# Designing a minibinder against a PilZ domain protein

A protein surface built from β-strands poses two chemical problems. Its exposed backbone needs hydrogen-bond partners in the right register, while its side chains, a mixture of greasy and charged groups, need a complementary cover. The target here is a PilZ domain-containing protein from Methylococcus, and the binder has 63 residues. No binding measurements enter this account; every structure and effect is a prediction.

Target sequence: MSTKSVAAPEWATFCEEFSRQHRGWLVTTSIKDKLLAAENDMADVAEERCVVRDVRFRGLSFEPKDGSLSVSLGEGALQITQSIAEVTAIGLLEAGQGVHAGLRIDSTGHGAMILRFRAPARPERLDGLFTPWL

Starting binder: MFDFDARALRRLLAESRRNGGVEIEESADNVTIRFTDDNGNTITIKMSSRDWRRLLRELEAAQ

Backbone model:
């Protein structure tokens, strides 16, 4: 598992492309919130706290004017929007070269938001349609 | 497996009590729940009123 950093000038375009490439993929979102992990003398590995599990990814967008990022999730009557203020880093999580496993989003005043796909895959065949990989 | 469940909601409520607020807007068919922290980060969850009532019952049972 490796992380590929996305350069800040490319964040808006990356988010648009990433949305098209992964629309409909099942994703689990988590927060690594330093405040929750560091309040006690517990062994402080930045614990990933699951927010939603196995929900359809709908898209994400980065707004250059205020530095915020929004993630849209859900299907049918369930709609979830997670917004991050003041993004400082975006990292693509890869399970192997070209195999997209997820995304990490860091912020100034918050820990990290982690998106993990249930079935990491190469998105090369995705042109806005959900297609199973072999 | 569940898309969203009572355990996730409990965690969000606990985090919001420490860092910010919770807003709940109910209509006849839908409920919208907004969690906000002091840094302006938000989580907005919209679901059917039926799913909301199911989650409330699960929260009470786990208590």
């Amino acid at each position: 598992m490796s992380t590929k950093s996305v350069a800040a000038p490319e964040w808006a375009t990356f988010c648009e492309e990433f949305s098209r490439q992964h629309r409909g993929w099942l994703v689990t979102t988590s927060i690594k919130d330093k405040l929750l992990a560091a309040e006690n003398d517990m062994a402080d590995v930045a614990e990933e706290r699951c927010v939603v599990r196995d929900v359809r990814f709908r898209g994400l967008s980065f707004e250059p004017k205020d530095g915020s990022l929004s993630v849209s999730l859900g299907e049918g009557a369930l709609q979830i929007t997670q917004s991050i203020a003041e993004v400082t880093a975006i990292g693509l999580l890869e399970a192997g070269q070209g195999v997209h496993a997820g995304l990490r989003i860091d912020s100034t005043g918050h820990g990290a938001m982690i998106l993990r796909f249930r079935a990491p895959a190469r998105p090369e065949r995705l042109d806005g349609l959900f297609t199973p990989w072999l | 497996m569940f898309d969203f469940d009572a355990r996730a909601l409990r965690r969000l409520l606990a985090e919001s009590r420490r860092n910010g607020g919770v807003e709940i807007e109910e209509s006849a068919d839908n409920v919208t729940i907004r969690f906000t922290d002091d840094n302006g980060n938000t989580i907005t969850i919209k679901m059917s009123s039926r799913d909301w009532r199911r989650l409330l019952r699960e929260l009470e049972a786990a208590q």

At the outset, the binder's third strand pairs with the target's, with backbone hydrogen bonds from binder Thr42, Thr44 and Lys46 to target Ser83, Thr81 and Gln79. The binder's N-terminal loop and first helix face target Cys50, Val51 and Val52. Each candidate is compared with the working design, the best so far, and every swap is in the binder.

## The first helix and N-terminal loop

Ala8→Val is predicted to be tolerated. Alanine only grazes target Val51, whereas valine packs against it. The extra nonpolar contact brings no clear benefit, so the starting sequence remains the working design.

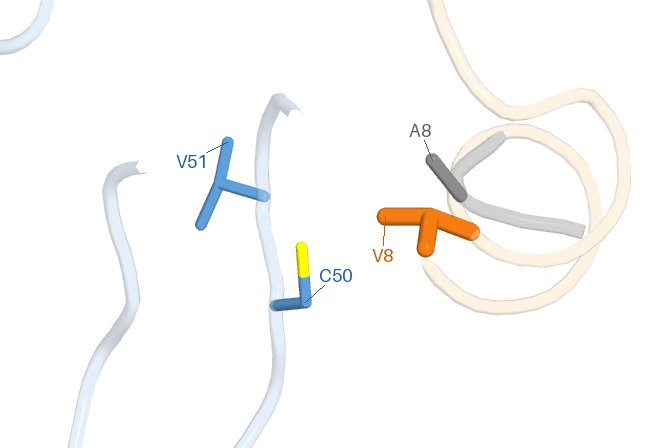
Ala8→Val beside target Cys50 and Val51, with the old side chain gray, the new one orange and target residues blue. Dashes in these pictures mark polar contacts in a single prediction; only those that persist from model to model count as bonds in the text.

Phe2→Tyr/Asp3→Glu/Glu15→Arg gives a large predicted gain. Tyr2 brushes target Arg53, where phenylalanine had no lasting contact. Glu3, longer than the loosely engaged aspartate, packs on target Val55 and Leu78 and forms a backbone hydrogen bond with Arg53. Arg15 turns an idle position into one that lies against target Ile31 and Asp33 and makes a salt bridge to the latter. Binder Arg11 also settles onto target Arg49. This candidate cannot apportion the credit, and all three swaps enter the working design.

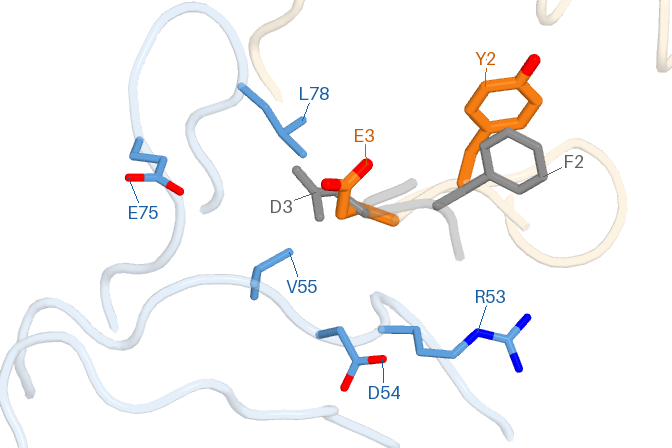
Asp3→Glu and Phe2→Tyr with target Arg53, Asp54, Val55, Glu75 and Leu78.

Met1→Gly/Ala8→Val/Arg11→Ala is predicted to be harmful. Gly1, like methionine, is peripheral, and Val8 packs on target Leu36 and Val51. Ala11 gives up arginine's packing on target Arg49 and its hydrogen bond to the Cys50 backbone, while binder Arg15 loses its packing on target Ile31 and Asp33. These losses along the helix may outweigh the new packing, and the swaps are dropped.

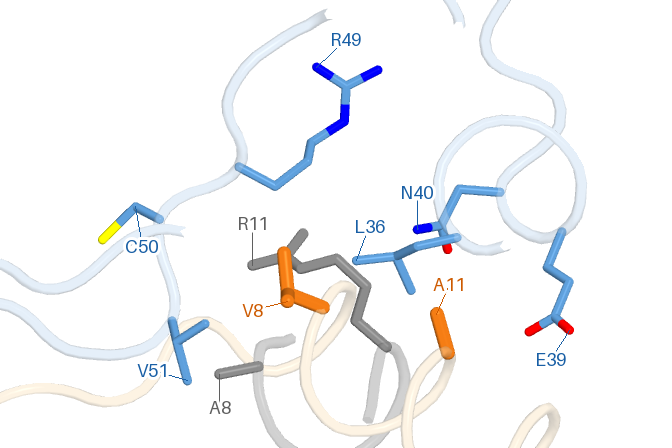
Ala8→Val and Arg11→Ala near target Leu36, Arg49, Cys50 and Val51.

Ala8→Val alone, now in the updated working design, produces a large predicted loss. Valine merely skims target Cys50, and packing disappears between binder Phe4 and target Val52 and between binder Arg15 and target Asp33. A branched side chain close to the backbone may sit poorly in this version of the interface. Tolerance in one background need not transfer to another.

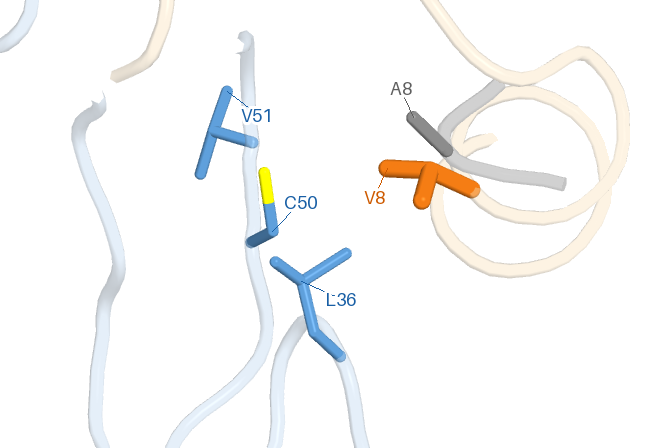
Ala8→Val with target Leu36, Cys50 and Val51.

## The third strand and its preceding turn

For Leu12→Phe/Asn41→Trp/Met47→Leu, the predicted effect is strongly negative. Phe12 loses leucine's light contact with the target, and Leu47 stays as marginal as methionine. Trp41 spreads over target Ile31, Ile84, Ala112 and Met113 but forfeits asparagine's hydrogen bond to the Ala85 backbone. Binder Arg11 loses its hydrogen bond and Arg15 its packing. The added hydrophobic contact apparently fails to compensate, though no single swap can be blamed.

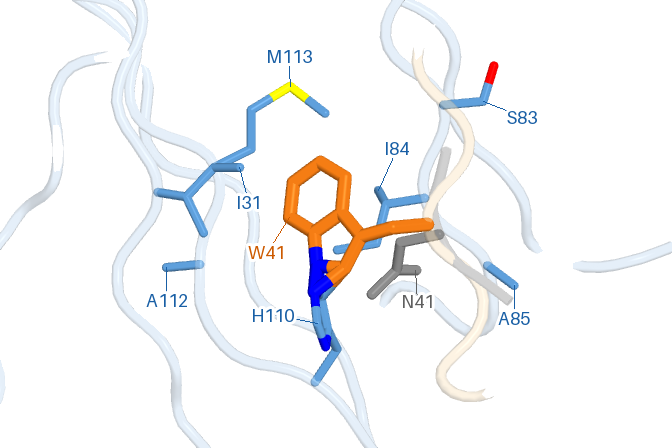
Asn41→Trp among target Ile31, Ile84, Ala85, Ala112 and Met113.

Asn39→His is predicted to be harmless. Asparagine in this turn lightly touches target Ala85, Thr108 and Gly109; histidine rests on Gly109, while binder Arg15 loses packing on target Asp33. With no net advantage, the working design keeps asparagine.

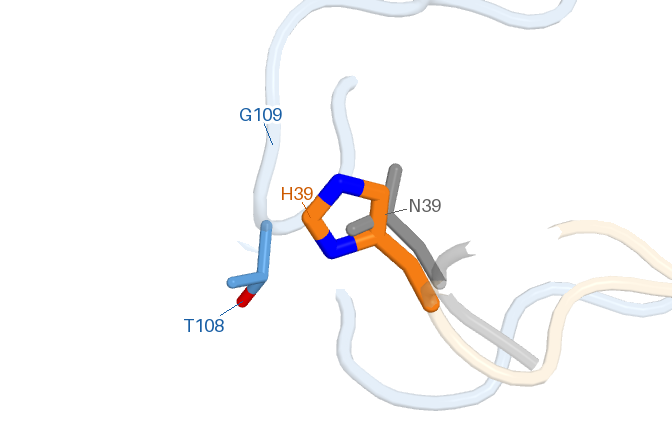
Asn39→His next to target Thr108 and Gly109.

## Charged and nonpolar contacts across the interface

A predicted loss follows Arg15→Met. Methionine preserves the packing on target Ile31 but has no charge to pair with Asp33. This single swap suggests that arginine's charged tip contributes something its hydrocarbon stem cannot.

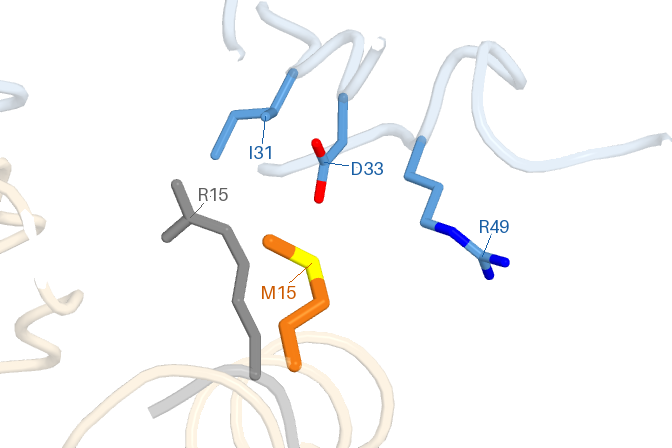
Arg15→Met with target Ile31, Asp33 and Arg49.

Glu3→Ala/Arg11→Lys/Ile43→Lys is predicted to be severely damaging. The complex has no reliable modelled arrangement, so new contacts cannot be read. The swaps trim the side chain lying on target Val55 and Leu78, alter the partner of target Cys50, and put a charge where isoleucine packed on target Val51 and Gln82. Burying lysine could be costly, but the cause remains unresolved.

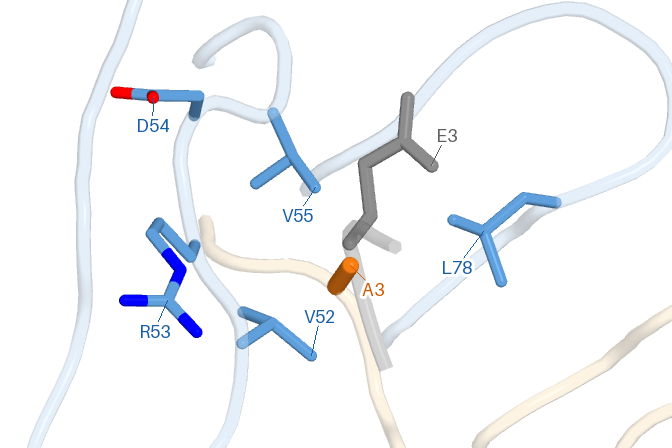
Glu3→Ala, laid onto the earlier design's pose, near target Arg53, Val55 and Leu78.

Arg11→Leu leaves the prediction essentially unchanged and is not adopted. Leucine cannot make the hydrogen bond to target Cys50, yet it keeps contact with Arg49 and adds Ile31. Nonpolar packing seems able to stand in for that bond.

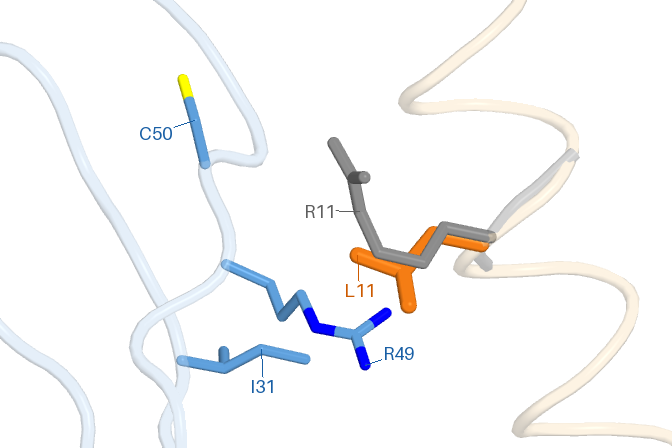
Arg11→Leu beside target Ile31, Arg49 and Cys50.

Gly40→Trp/Asn41→Val/Ile45→His results in a large predicted loss. Where glycine scarcely met the target, Trp40 covers a patch including target Ile31, Ile84 and Ala112 and makes a backbone hydrogen bond with Ala85. Val41 trades asparagine's contacts for target Ile31, and His45 puts a polar ring on target Ile80. Farther away, binder Glu3 and Arg11 lose their hydrogen bonds and Phe4 leaves target Val52. Like charges also approach, binder Arg15 to target Arg49 and binder Asp38 to target Asp33. The local additions may come at the expense of the overall fit.

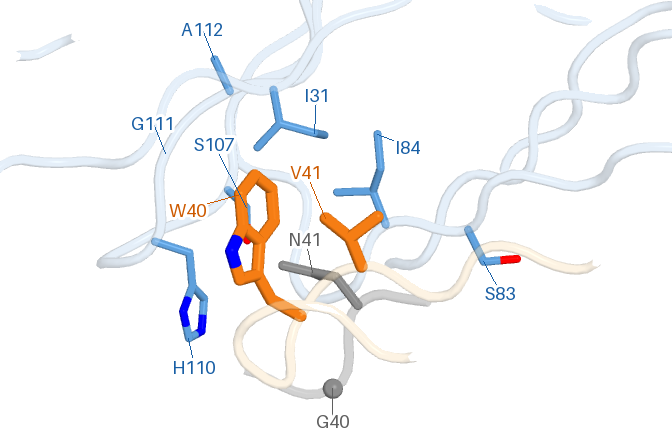
Gly40→Trp and Asn41→Val with target Ile31, Ile84, Ser107 and Ala112.

Arg15→Phe is predicted to be very harmful. Like methionine, the ring keeps target Ile31 and gives up the Asp33 salt bridge. Binder Glu3 also loses its backbone bond to target Arg53, which may explain the heavier penalty.

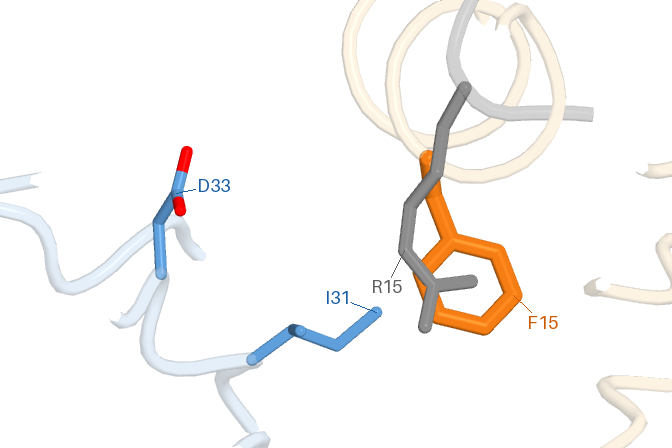
Arg15→Phe facing target Ile31 and Asp33.

## The paired strand and flanking loops

The predicted effect of Thr44→Ala is negative. The backbone hydrogen bond to target Thr81 survives, so the contacts offer no explanation. Threonine favors β-structure more than alanine does and may help hold the strand in shape.

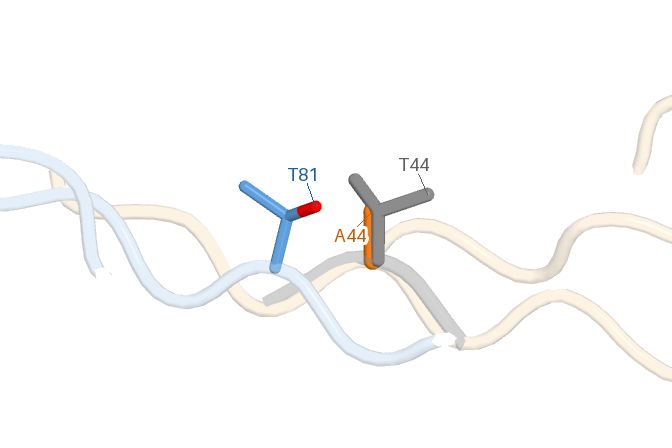
Thr44→Ala opposite target Thr81.

Glu3→Asp/Phe4→Tyr/Ile45→Trp is predicted to be highly damaging. The binder shifts on the target: Asp3 loses glutamate's contacts, and Tyr4 leaves target Val52 to graze Asp54 and Val55. Trp45 retains target Ile80 and reaches Val52, perhaps competing for the space Phe4 occupied. Binder Arg11 and Arg15 both lose packing.

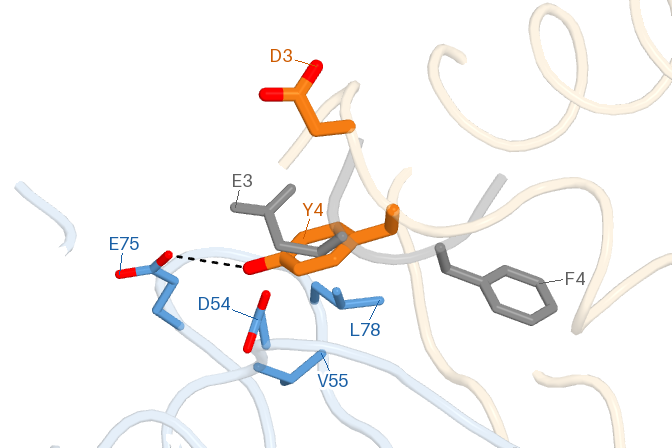
Phe4→Tyr and Glu3→Asp, with the old binder laid onto the new pose, near target Asp54, Val55 and Leu78.

Tyr2→Trp/Glu3→Asp/Asn39→Arg brings a large predicted loss. Trp2 moves onto target Leu78, and Arg39 lies against target Gly109. Asp3 keeps the backbone bond to target Arg53 and packs there, but no longer covers Val55 and Leu78. The shorter side chain may matter, although it is never tested alone in this background.

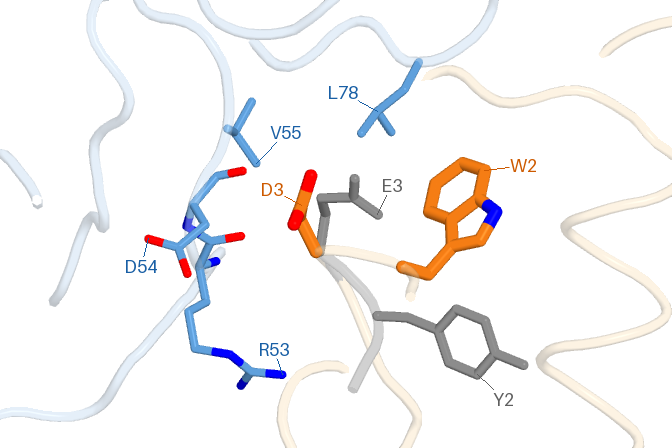
Glu3→Asp and Tyr2→Trp with target Arg53, Asp54, Val55 and Leu78.

## The surface around target Val52 and Arg53

Arg7→Phe/Arg11→Ser/Asn39→Phe has a strongly negative predicted effect. Phe7 removes a positive charge near target Arg53 and packs on Arg49, and Phe39 rests on target Gly109. Ser11 touches target Leu36 in place of Arg49 and Cys50, while binder Arg15 slips off target Ile31. Relieving an apparent repulsion does not rescue this combination.

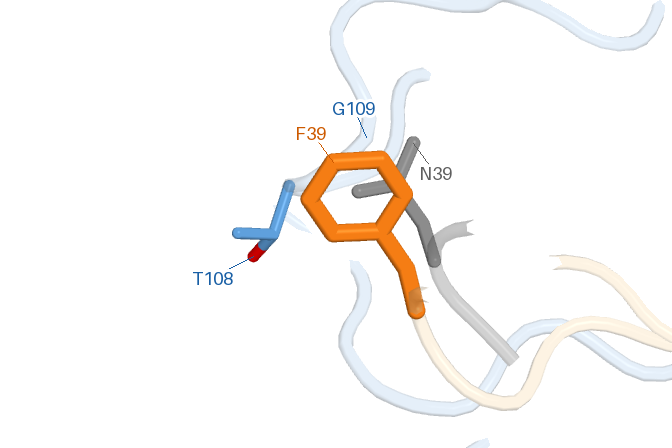
Asn39→Phe beside target Thr108 and Gly109.

Phe4→Tyr by itself is predicted to be severely damaging. Phenylalanine packs on target Val52, but with tyrosine no dependable arrangement emerges. The only addition is a hydroxyl, which may lack room or a hydrogen-bond partner in these nonpolar surroundings.

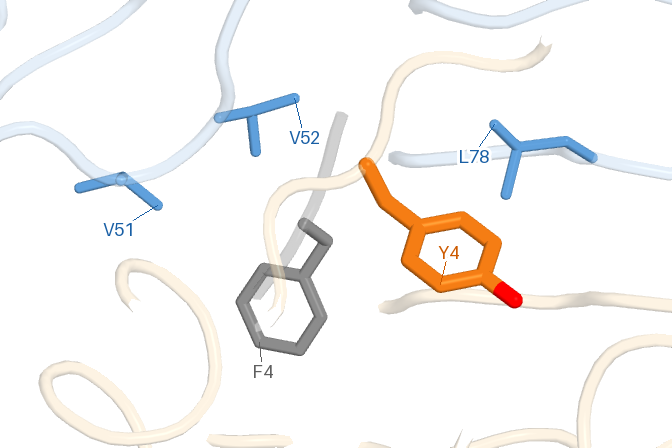
Phe4→Tyr near target Val51, Val52 and Leu78.

Ala8→Arg is predicted to be advantageous. Arginine extends alanine's faint contact into packing on target Cys50 and Arg53, despite sharing the latter's charge. Binder Tyr2 now packs on and hydrogen-bonds to target Arg53, and Met1 meets target Leu78, while Arg11 gives up its Arg49 packing and Cys50 bond. Unlike valine, arginine is slender near the backbone and flexible, which may let it reach along the surface without crowding it. The swap joins the working design.

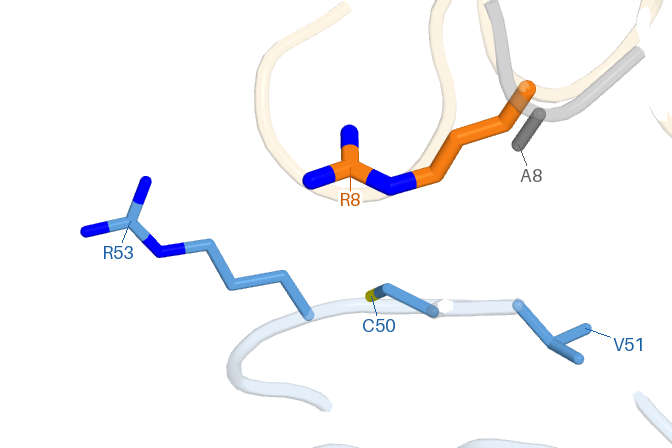
Ala8→Arg with target Cys50, Val51 and Arg53.

## What the target asks of a binder

The best design carries Phe2→Tyr/Asp3→Glu/Ala8→Arg/Glu15→Arg. It shows a large predicted gain over the start, and its interface is modelled with confidence.

Final binder: MYEFDARRLRRLLARSRRNGGVEIEESADNVTIRFTDDNGNTITIKMSSRDWRRLLRELEAAQ

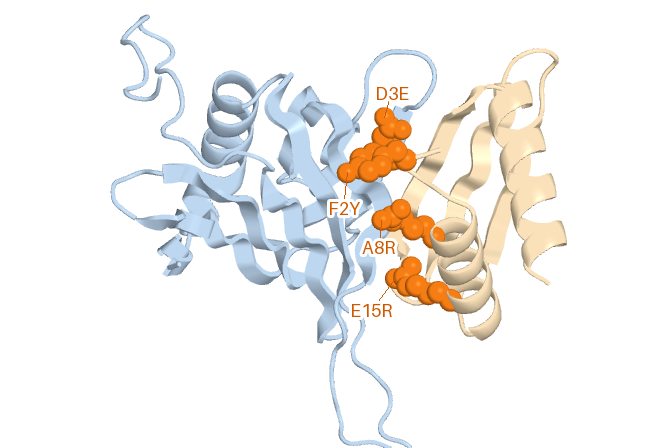
The whole final complex, with the target pale blue, the binder pale orange and side chains that differ from the start as orange spheres.

The predictions favor a binder strand paired with target Gln79, Thr81 and Ser83, with threonine rather than alanine at binder position 44. Binder Ile43 and Ile45 supply nonpolar packing on target Val51 and Ile80, and Asn41 bonds to the target Ala85 backbone. These three were changed only in combinations, so their individual requirements are less certain.

In the binder's N-terminal loop, the predictions favor phenylalanine at position 4 against target Val52 and, more tentatively, Tyr2 and Glu3 along target Arg53 to Val55. On the helix, they favor a long, flexible arginine at position 8 and a positive charge at 15 to meet target Asp33. Binder position 11 accepts leucine and position 39 histidine, without benefit.

They disfavor a hydroxyl on binder Phe4, a neutral hydrophobe at 15, and valine at 8 once the loop and helix swaps are in place. Every candidate that adds tryptophan also fares much worse, always alongside other swaps, so extra bulk is a poor bet when it accompanies the loss of established contacts.